Mutating a minibinder against an ASCH domain-containing protein

The starting design is a 92-residue minibinder that lays two helices against an ASCH domain-containing protein from Xanthomonadaceae. None of these binders has been made or tested; both the structures and the effects on binding are computed.

Target: MNLETPLLGFTNPQFHTGRNTSVRRGDRWHEAAQAHIEQGAGRYSEPLPLLTELRRFDTLTPADLRDEHDPACRTPEGLLAVMQRLYPGFQADETVTLVHFQWMPST

Starting binder: QEEEKREKAAAIRRLLLENIEFGIAAMASILRRYRRRRRRRRYHHEEEEEEEEDEEEEVDEEAVRRKIRRVRRAALANIRALLRRFYAIMNA

A model of the two together, with the target as the first chain:
Amino acid sequence: MNLETPLLGFTNPQFHTGRNTSVRRGDRWHEAAQAHIEQGAGRYSEPLPLLTELRRFDTLTPADLRDEHDPACRTPEGLLAVMQRLYPGFQADETVTLVHFQWMPST
Amino acid sequence: QEEEKREKAAAIRRLLLENIEFGIAAMASILRRYRRRRRRRRYHHEEEEEEEEDEEEEVDEEAVRRKIRRVRRAALANIRALLRRFYAIMNA
Repeated sequence: MNLETPLLGFTNPQFHTGRNTSVRRGDRWHEAAQAHIEQGAGRYSEPLPLLTELRRFDTLTPADLRDEHDPACRTPEGLLAVMQRLYPGFQADETVTLVHFQWMPST
Repeated sequence: QEEEKREKAAAIRRLLLENIEFGIAAMASILRRYRRRRRRRRYHHEEEEEEEEDEEEEVDEEAVRRKIRRVRRAALANIRALLRRFYAIMNA
């Protein structure tokens, strides 16, 4: 796998039509221009463009999170709980990357 | 019947516009990062008299062009798929 077309992984790969947002710990995804989107069962999409943005977690607003595919992550409080569950010791002042992509079902 | 076709076409048109806007934004973001790196190099030409490009942080312009081309290709593929769906709806 090269850095130009990485795989954006999802435990529950259910996406809505249009813009989707996924928040990732750190800055690993900041420079990614496109990715395959994981769809489950070993399937993945064709490369999709990414729009990325580095943020401090504690600057995130509900507007920043409205397109999160997971409803639990569409508020800063809900997202913090999810991040802390996934990453014990996650702090609200940490850097995260907002990763955006456009989804079209039946591809 | 005719109203349902119009609603489906309007939804596809909205998705088309969103995908175009998203593709433009993604490419602009790549260019903005590239310009920021280049501007840092030019920021020193005021009084530093440092004419030479700093080799410690090289900017691979070919890599930037490749990123833009890949994003454009992916965005255009999505746009074409939406246009096909639009025409299929209008011809149904």

On the binder's first helix, Leu15 touches target Thr17, Asn19 touches target Gln102, and Phe22 lies against target Pro49 to Leu51 and His100 to Gln102. Further along, binder Arg33 hydrogen-bonds to target Thr52, and binder Arg37 forms a salt bridge with target Glu31. From the second helix, Lys67 also pairs with that glutamate, Val71 and Ala74 rest on target Pro49, and Asn78 and Leu82 meet target Met104. Each step mutates the best design so far and is compared with it.

1. What happens to predicted affinity when L15Q + F22W + K67R + R70N is introduced into the binder? It falls sharply, and the mutations are dropped. No reliable bound structure emerges. Tryptophan may be too large for the site of binder Phe22, but the binder's contacts with target Thr17 and Glu31 are also at stake, so the cause is uncertain.

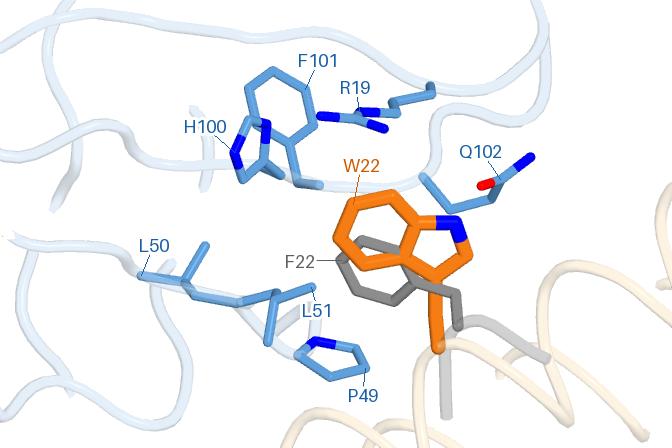
F22W near target Pro49 to Leu51 and His100 to Gln102, with the old side chain gray, the new one orange and target residues blue. The close-ups each come from a single predicted structure, whose polar contacts are dashed; some don't hold up in repeat predictions, and the text doesn't count them.

2. Say we engineer R66L into the binder: gain, loss, or no real change? A predicted gain, and this becomes the best design so far. Neither arginine nor leucine at this second-helix position holds a steady contact with the target, so the contacts leave the gain unexplained.

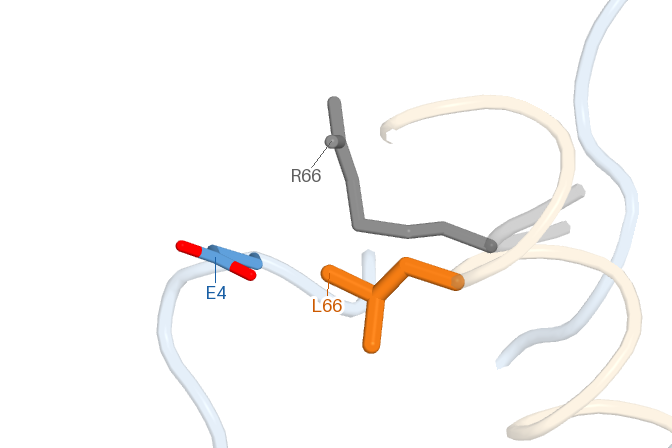
R66L with target Glu4.

3. Is binding gained or reduced with F22I + A25D + A81Y + R85Q? Greatly reduced, by prediction, so the set is discarded. The model cannot place this binder with confidence. Plausibly, it suffers from losing the ring at binder position 22 and from putting a charge where binder Ala25 meets the nonpolar target Leu51.

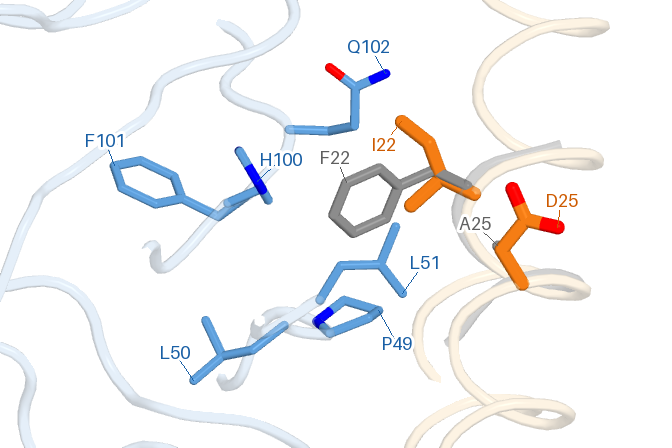
F22I and A25D, laid onto the earlier design's pose, near target Pro49 to Leu51 and His100 to Gln102.

4. Does R33K + A92Q favour binding or disfavour it? It is predicted to favour it, and both mutations are kept. Binder Lys33 repeats the arginine's hydrogen bonds to target Thr52 and the backbone of target His30. Position 92, at the binder's tip, has no lasting contact before or after. The contacts do not reveal which mutation helps.

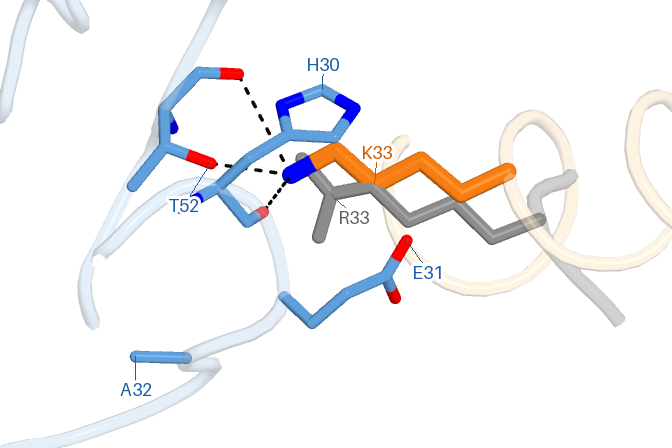
R33K with target His30, Glu31 and Thr52.

5. How does affinity respond to R37Q + A75L + L82Q + R85E? Computed affinity falls, and the set is left behind. Binder Gln37, being neutral, loses the salt bridge to target Glu31. On the second helix, Glu85 hydrogen-bonds to target Thr107 but gives up the arginine's contacts with target Met104 and the Pro105 backbone. Either loss could matter. Binder Gln82 still touches that methionine.

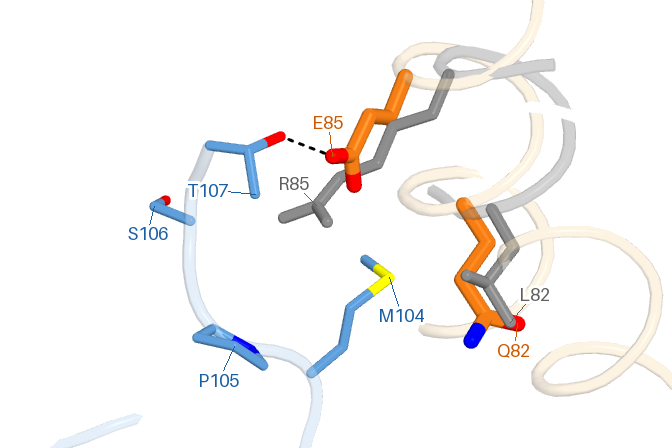
R85E and L82Q beside target Met104 to Thr107.

6. Suppose the binder carries F22L: gain, loss, or no real change? A large predicted loss, so the phenylalanine stays. Binder Leu22 still reaches target Pro49 and His100 to Gln102, but no longer Leu50 or Leu51. As the only mutation here, it suggests that being hydrophobic is not enough: the site seems to need a broad, flat ring to span both target segments.

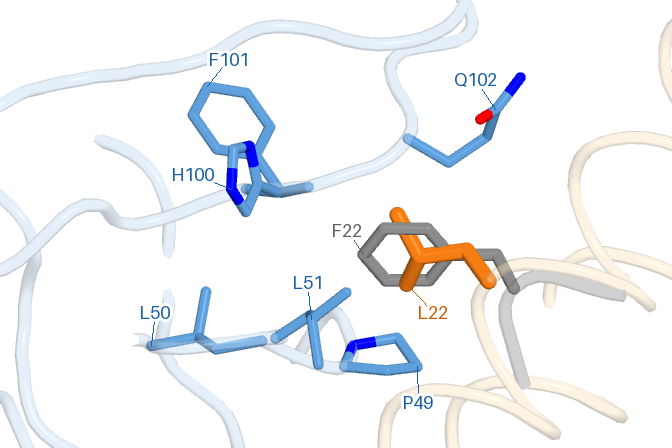
F22L among target Pro49 to Leu51 and His100 to Gln102.

7. Is binding gained or reduced with F22Y + K33R + L82K + R85T? The prediction is a steep reduction, and nothing is carried forward. No dependable pose is found. Tyrosine adds a hydroxyl to the ring at binder position 22, while binder positions 82 and 85, both against target Met104, change too. Their effects cannot be separated.

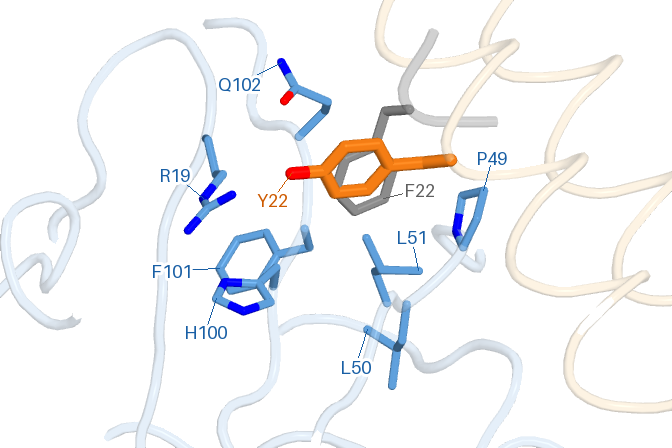
F22Y near target Pro49 to Leu51 and His100 to Gln102.

8. Does A25G + K33R favour binding or disfavour it? It strongly disfavours it in the model, and the pair is dropped. Binder Arg33 still hydrogen-bonds to target His30 and Thr52, though not through their backbones, and binder contacts with target Ala33, Leu48 and Met104 fade. Binder Gly25 only grazes target Leu51, as alanine does, but glycine may loosen the first helix.

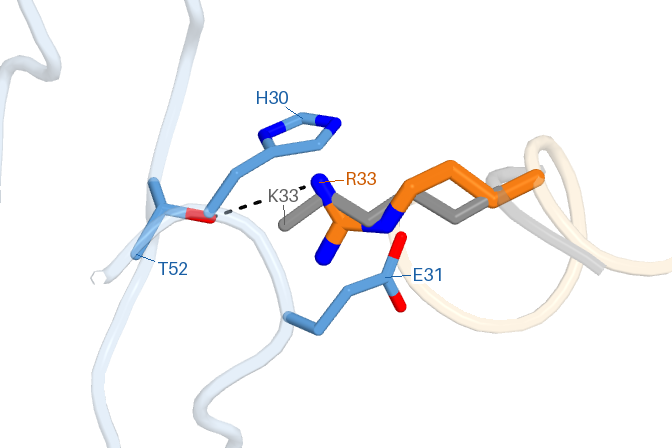
K33R with target His30, Glu31 and Thr52.

9. What happens to affinity when A81K is introduced? It is predicted to hold steady, so the best design so far is unchanged. The longer lysine lies against target Met104, which binder Ala81 only brushes from the second helix. That added contact alone seems to be worth little.

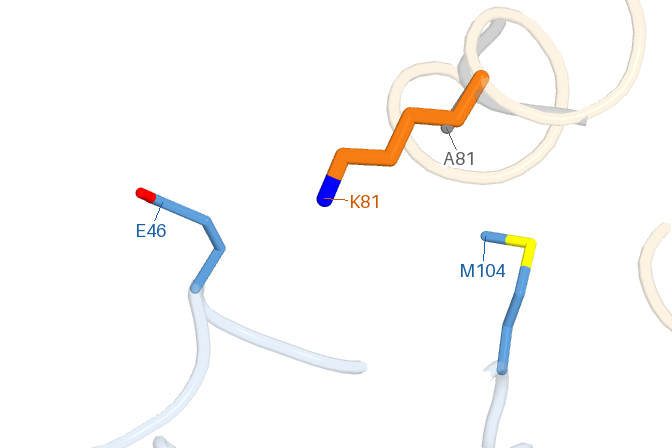
A81K with target Glu46 and Met104.

10. Say we build in R70I: gain, loss, or no real change? A predicted loss, so the arginine remains. On the second helix, binder Arg70 forms a salt bridge with target Glu4, whereas isoleucine packs against target Gln34. Binder contacts with target Ala33 and Leu48 also lapse. A nonpolar touch appears to be a poor exchange for the charge pair.

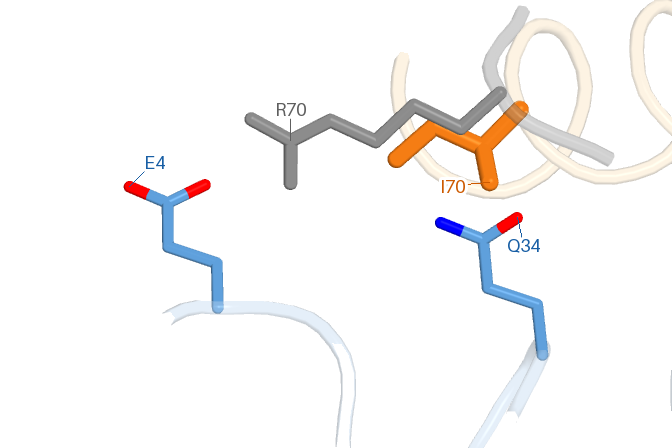
R70I with target Glu4 and Gln34.

11. Is binding gained or reduced with F22V + K67A + A74F + R85W? Heavily reduced, the model predicts, and the set is discarded. The binder has no convincing placement. Valine is much smaller than binder Phe22, and alanine cannot make binder Lys67's hydrogen bond to the target Glu31 backbone. Binder Phe74 may also crowd target Leu48 and Pro49.

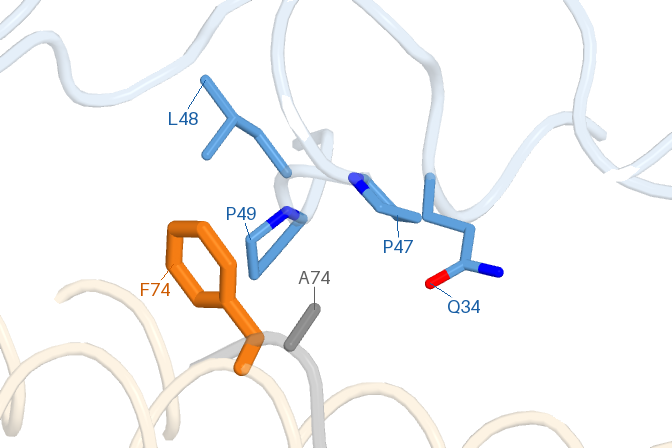
A74F, laid onto the earlier design's pose, near target Gln34 and Pro47 to Pro49.

12. Does E18F + F22I + R70K + L82F favour binding or disfavour it? It is predicted to disfavour it severely, and none of it is kept. Without a trustworthy pose, the new contacts are unknown. Lysine preserves the charge at binder position 70, so losing the Phe22 ring is a likelier cause, though the new rings at binder positions 18 and 82 could contribute.

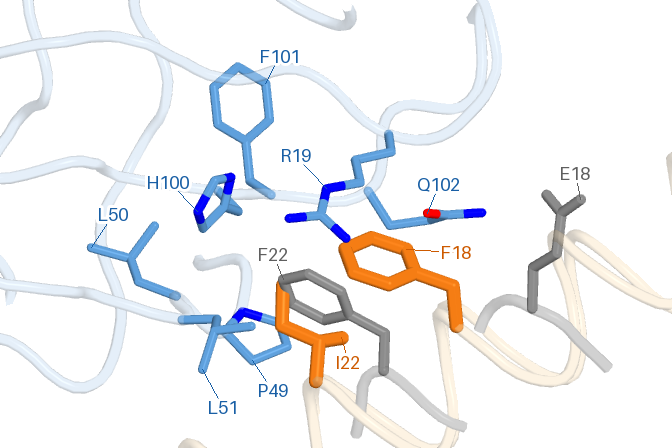
F22I and E18F near target Arg19, Pro49 to Leu51 and His100 to Gln102.

13. What does N19T + A63R + N78Q + A81K do to affinity? Predicted affinity rises, making this the best design so far. Binder Thr19 hydrogen-bonds to target Gln102, where asparagine only packs. Binder Gln78, longer than the asparagine it replaces, reaches that residue's backbone and packs on target Leu48. Binder Arg85 adds a bond to the target Ser106 backbone, while Arg63 makes no steady contact. Since A81K alone changes little, the new hydrogen bonds are a plausible explanation, though no one mutation can be credited.

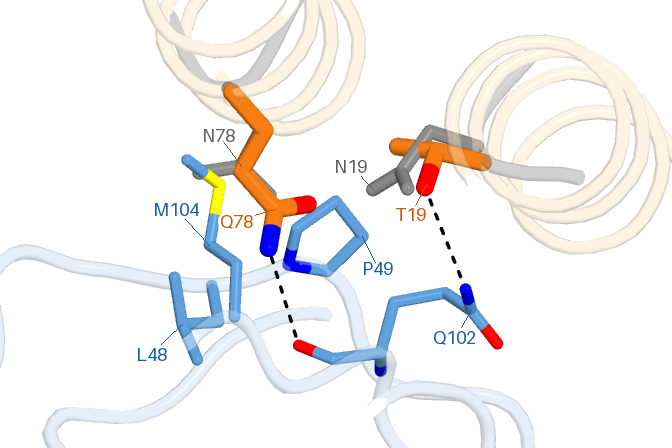
N78Q and N19T with target Leu48, Pro49, Gln102 and Met104.

14. Say we engineer in T19D + A25F + Q78R + R85F: gain, loss, or no real change? A computed loss, so these are set aside. Binder Asp19 and Arg78 keep the hydrogen bonds to target Gln102, and binder Phe25 packs on target Leu51. Binder Phe85, however, cannot replace the arginine's bonds to the backbone of target Pro105 and Ser106, which may explain part of the decline.

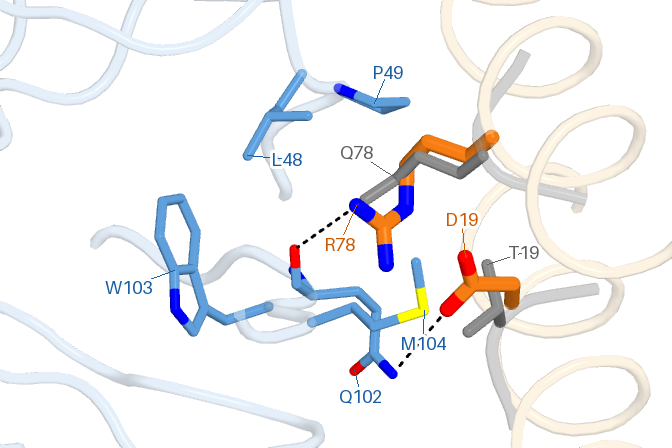
Q78R and T19D with target Leu48, Pro49 and Gln102 to Met104.

15. Is binding gained or reduced with A9L + R36E + D54E + L66R? Neither; it is predicted to stay about the same, and the set is not adopted. Binder positions 9, 36 and 54 make no steady target contact, and Leu66 only skims target Glu4. Undoing step 2 has no evident net cost here, so that leucine's benefit may depend on context.

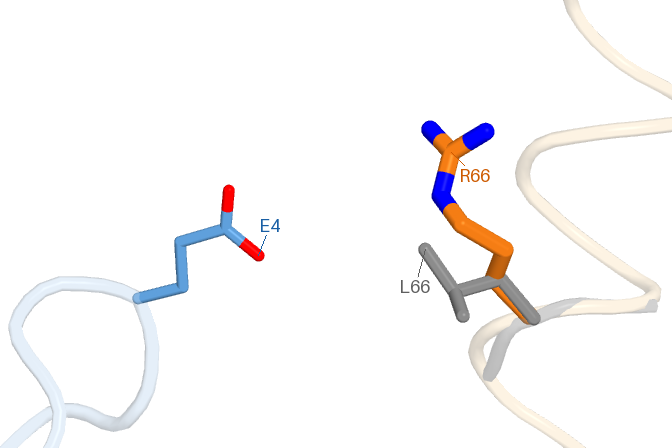
L66R with target Glu4.

16. Does T19I + F22K favour binding or disfavour it? It markedly disfavours predicted binding, and the pair is dropped. The model settles on no credible complex. Binder Ile19 lacks the hydroxyl to bond with target Gln102, and binder Lys22 would bring a charge into a largely nonpolar site.

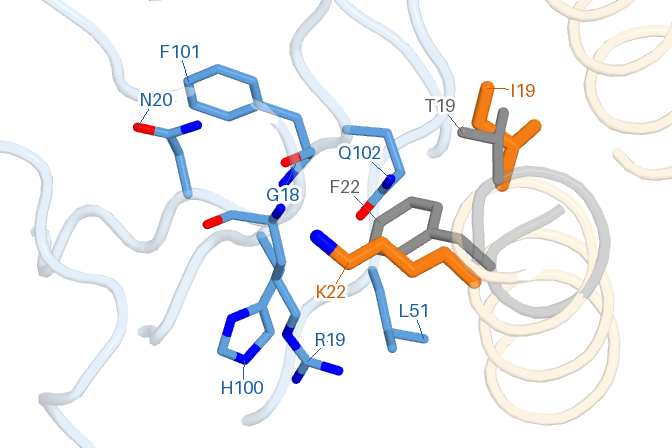
F22K and T19I, laid onto the earlier design's pose, near target Gly18 to Asn20, Leu51 and His100 to Gln102.

17. What happens to affinity when A26F is introduced? Modelled affinity falls steeply, so the alanine stays. Binder Ala26, a helical turn from Phe22, sits lightly against target Pro49 to Leu51. The new ring packs on target Ala33, Pro49 and Leu50, but binder Phe22 loses target Leu50, and binder Lys33 loses its bond to the target Thr52 backbone. The bulk seems to push better contacts out of place.

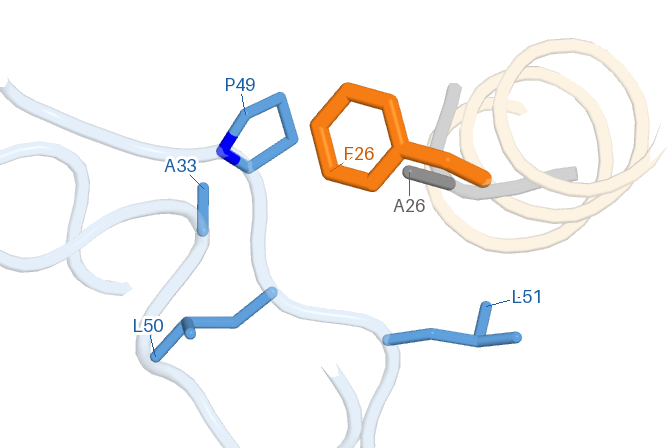
A26F with target Ala33 and Pro49 to Leu51.

18. Suppose we introduce F22Y + R70W + A74L + L82N: gain, loss, or no real change? A large predicted loss, and the set is discarded. Binder Tyr22 hydrogen-bonds to the backbone of target Pro49, Leu51 and His100 but loses Leu50. Binder Trp70 trades the salt bridge with target Glu4 for target Gln34, and binder Leu74 loses target Leu48. The new hydrogen bonds apparently fail to offset these changes.

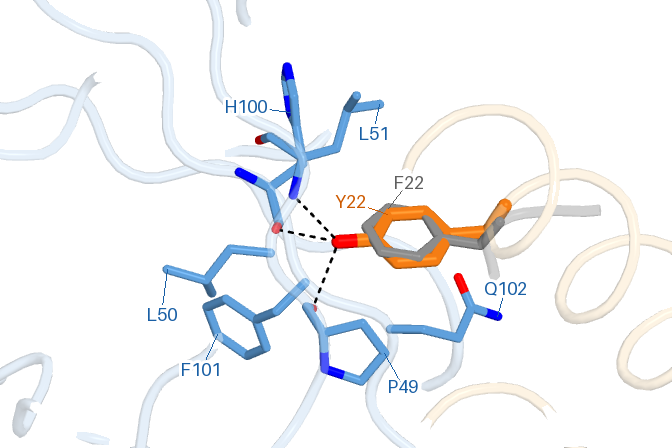
F22Y among target Pro49 to Leu51 and His100 to Gln102.

The best design overall comes from step 13 and carries N19T + R33K + A63R + R66L + N78Q + A81K + A92Q. It is predicted to bind far better than the start, with a confidently modelled interface.

Final binder: QEEEKREKAAAIRRLLLETIEFGIAAMASILRKYRRRRRRRRYHHEEEEEEEEDEEEEVDEERVRLKIRRVRRAALAQIRKLLRRFYAIMNQ

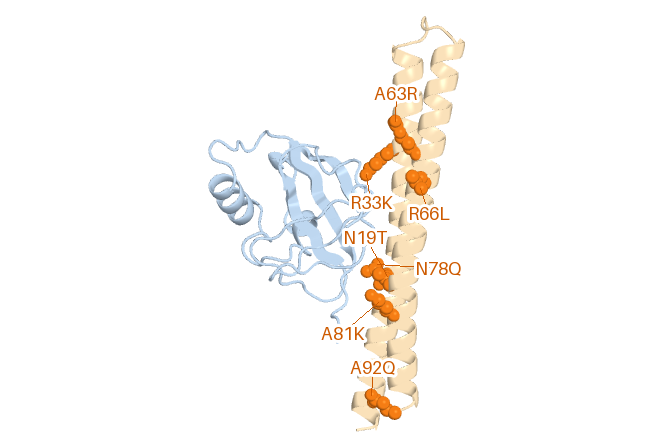
The final complex, with the target pale blue, the binder pale orange and side chains that differ from the start as orange spheres.

The predictions favour phenylalanine at binder position 22, spanning target Pro49 to Leu51 and His100 to Gln102. Every variant replacing it fares far worse, although only leucine is tried alone. Nearby, they favour alanine over a bulky ring at binder position 26 and, less certainly, alanine at 25 and 74.

Around this core, the favoured binder has Lys33 bonding to target His30 and Thr52, Arg37 and Lys67 pairing with target Glu31, and Arg70 pairing with target Glu4. Binder Thr19 and Gln78 supply hydrogen bonds to target Gln102, while binder Leu82 and Arg85 cover target Met104, the arginine also bonding to the backbone beyond it. Most of these preferences rest on combined mutations. The predictions argue against crowding the core, placing charge in it, or trading salt bridges and backbone hydrogen bonds for extra nonpolar contact.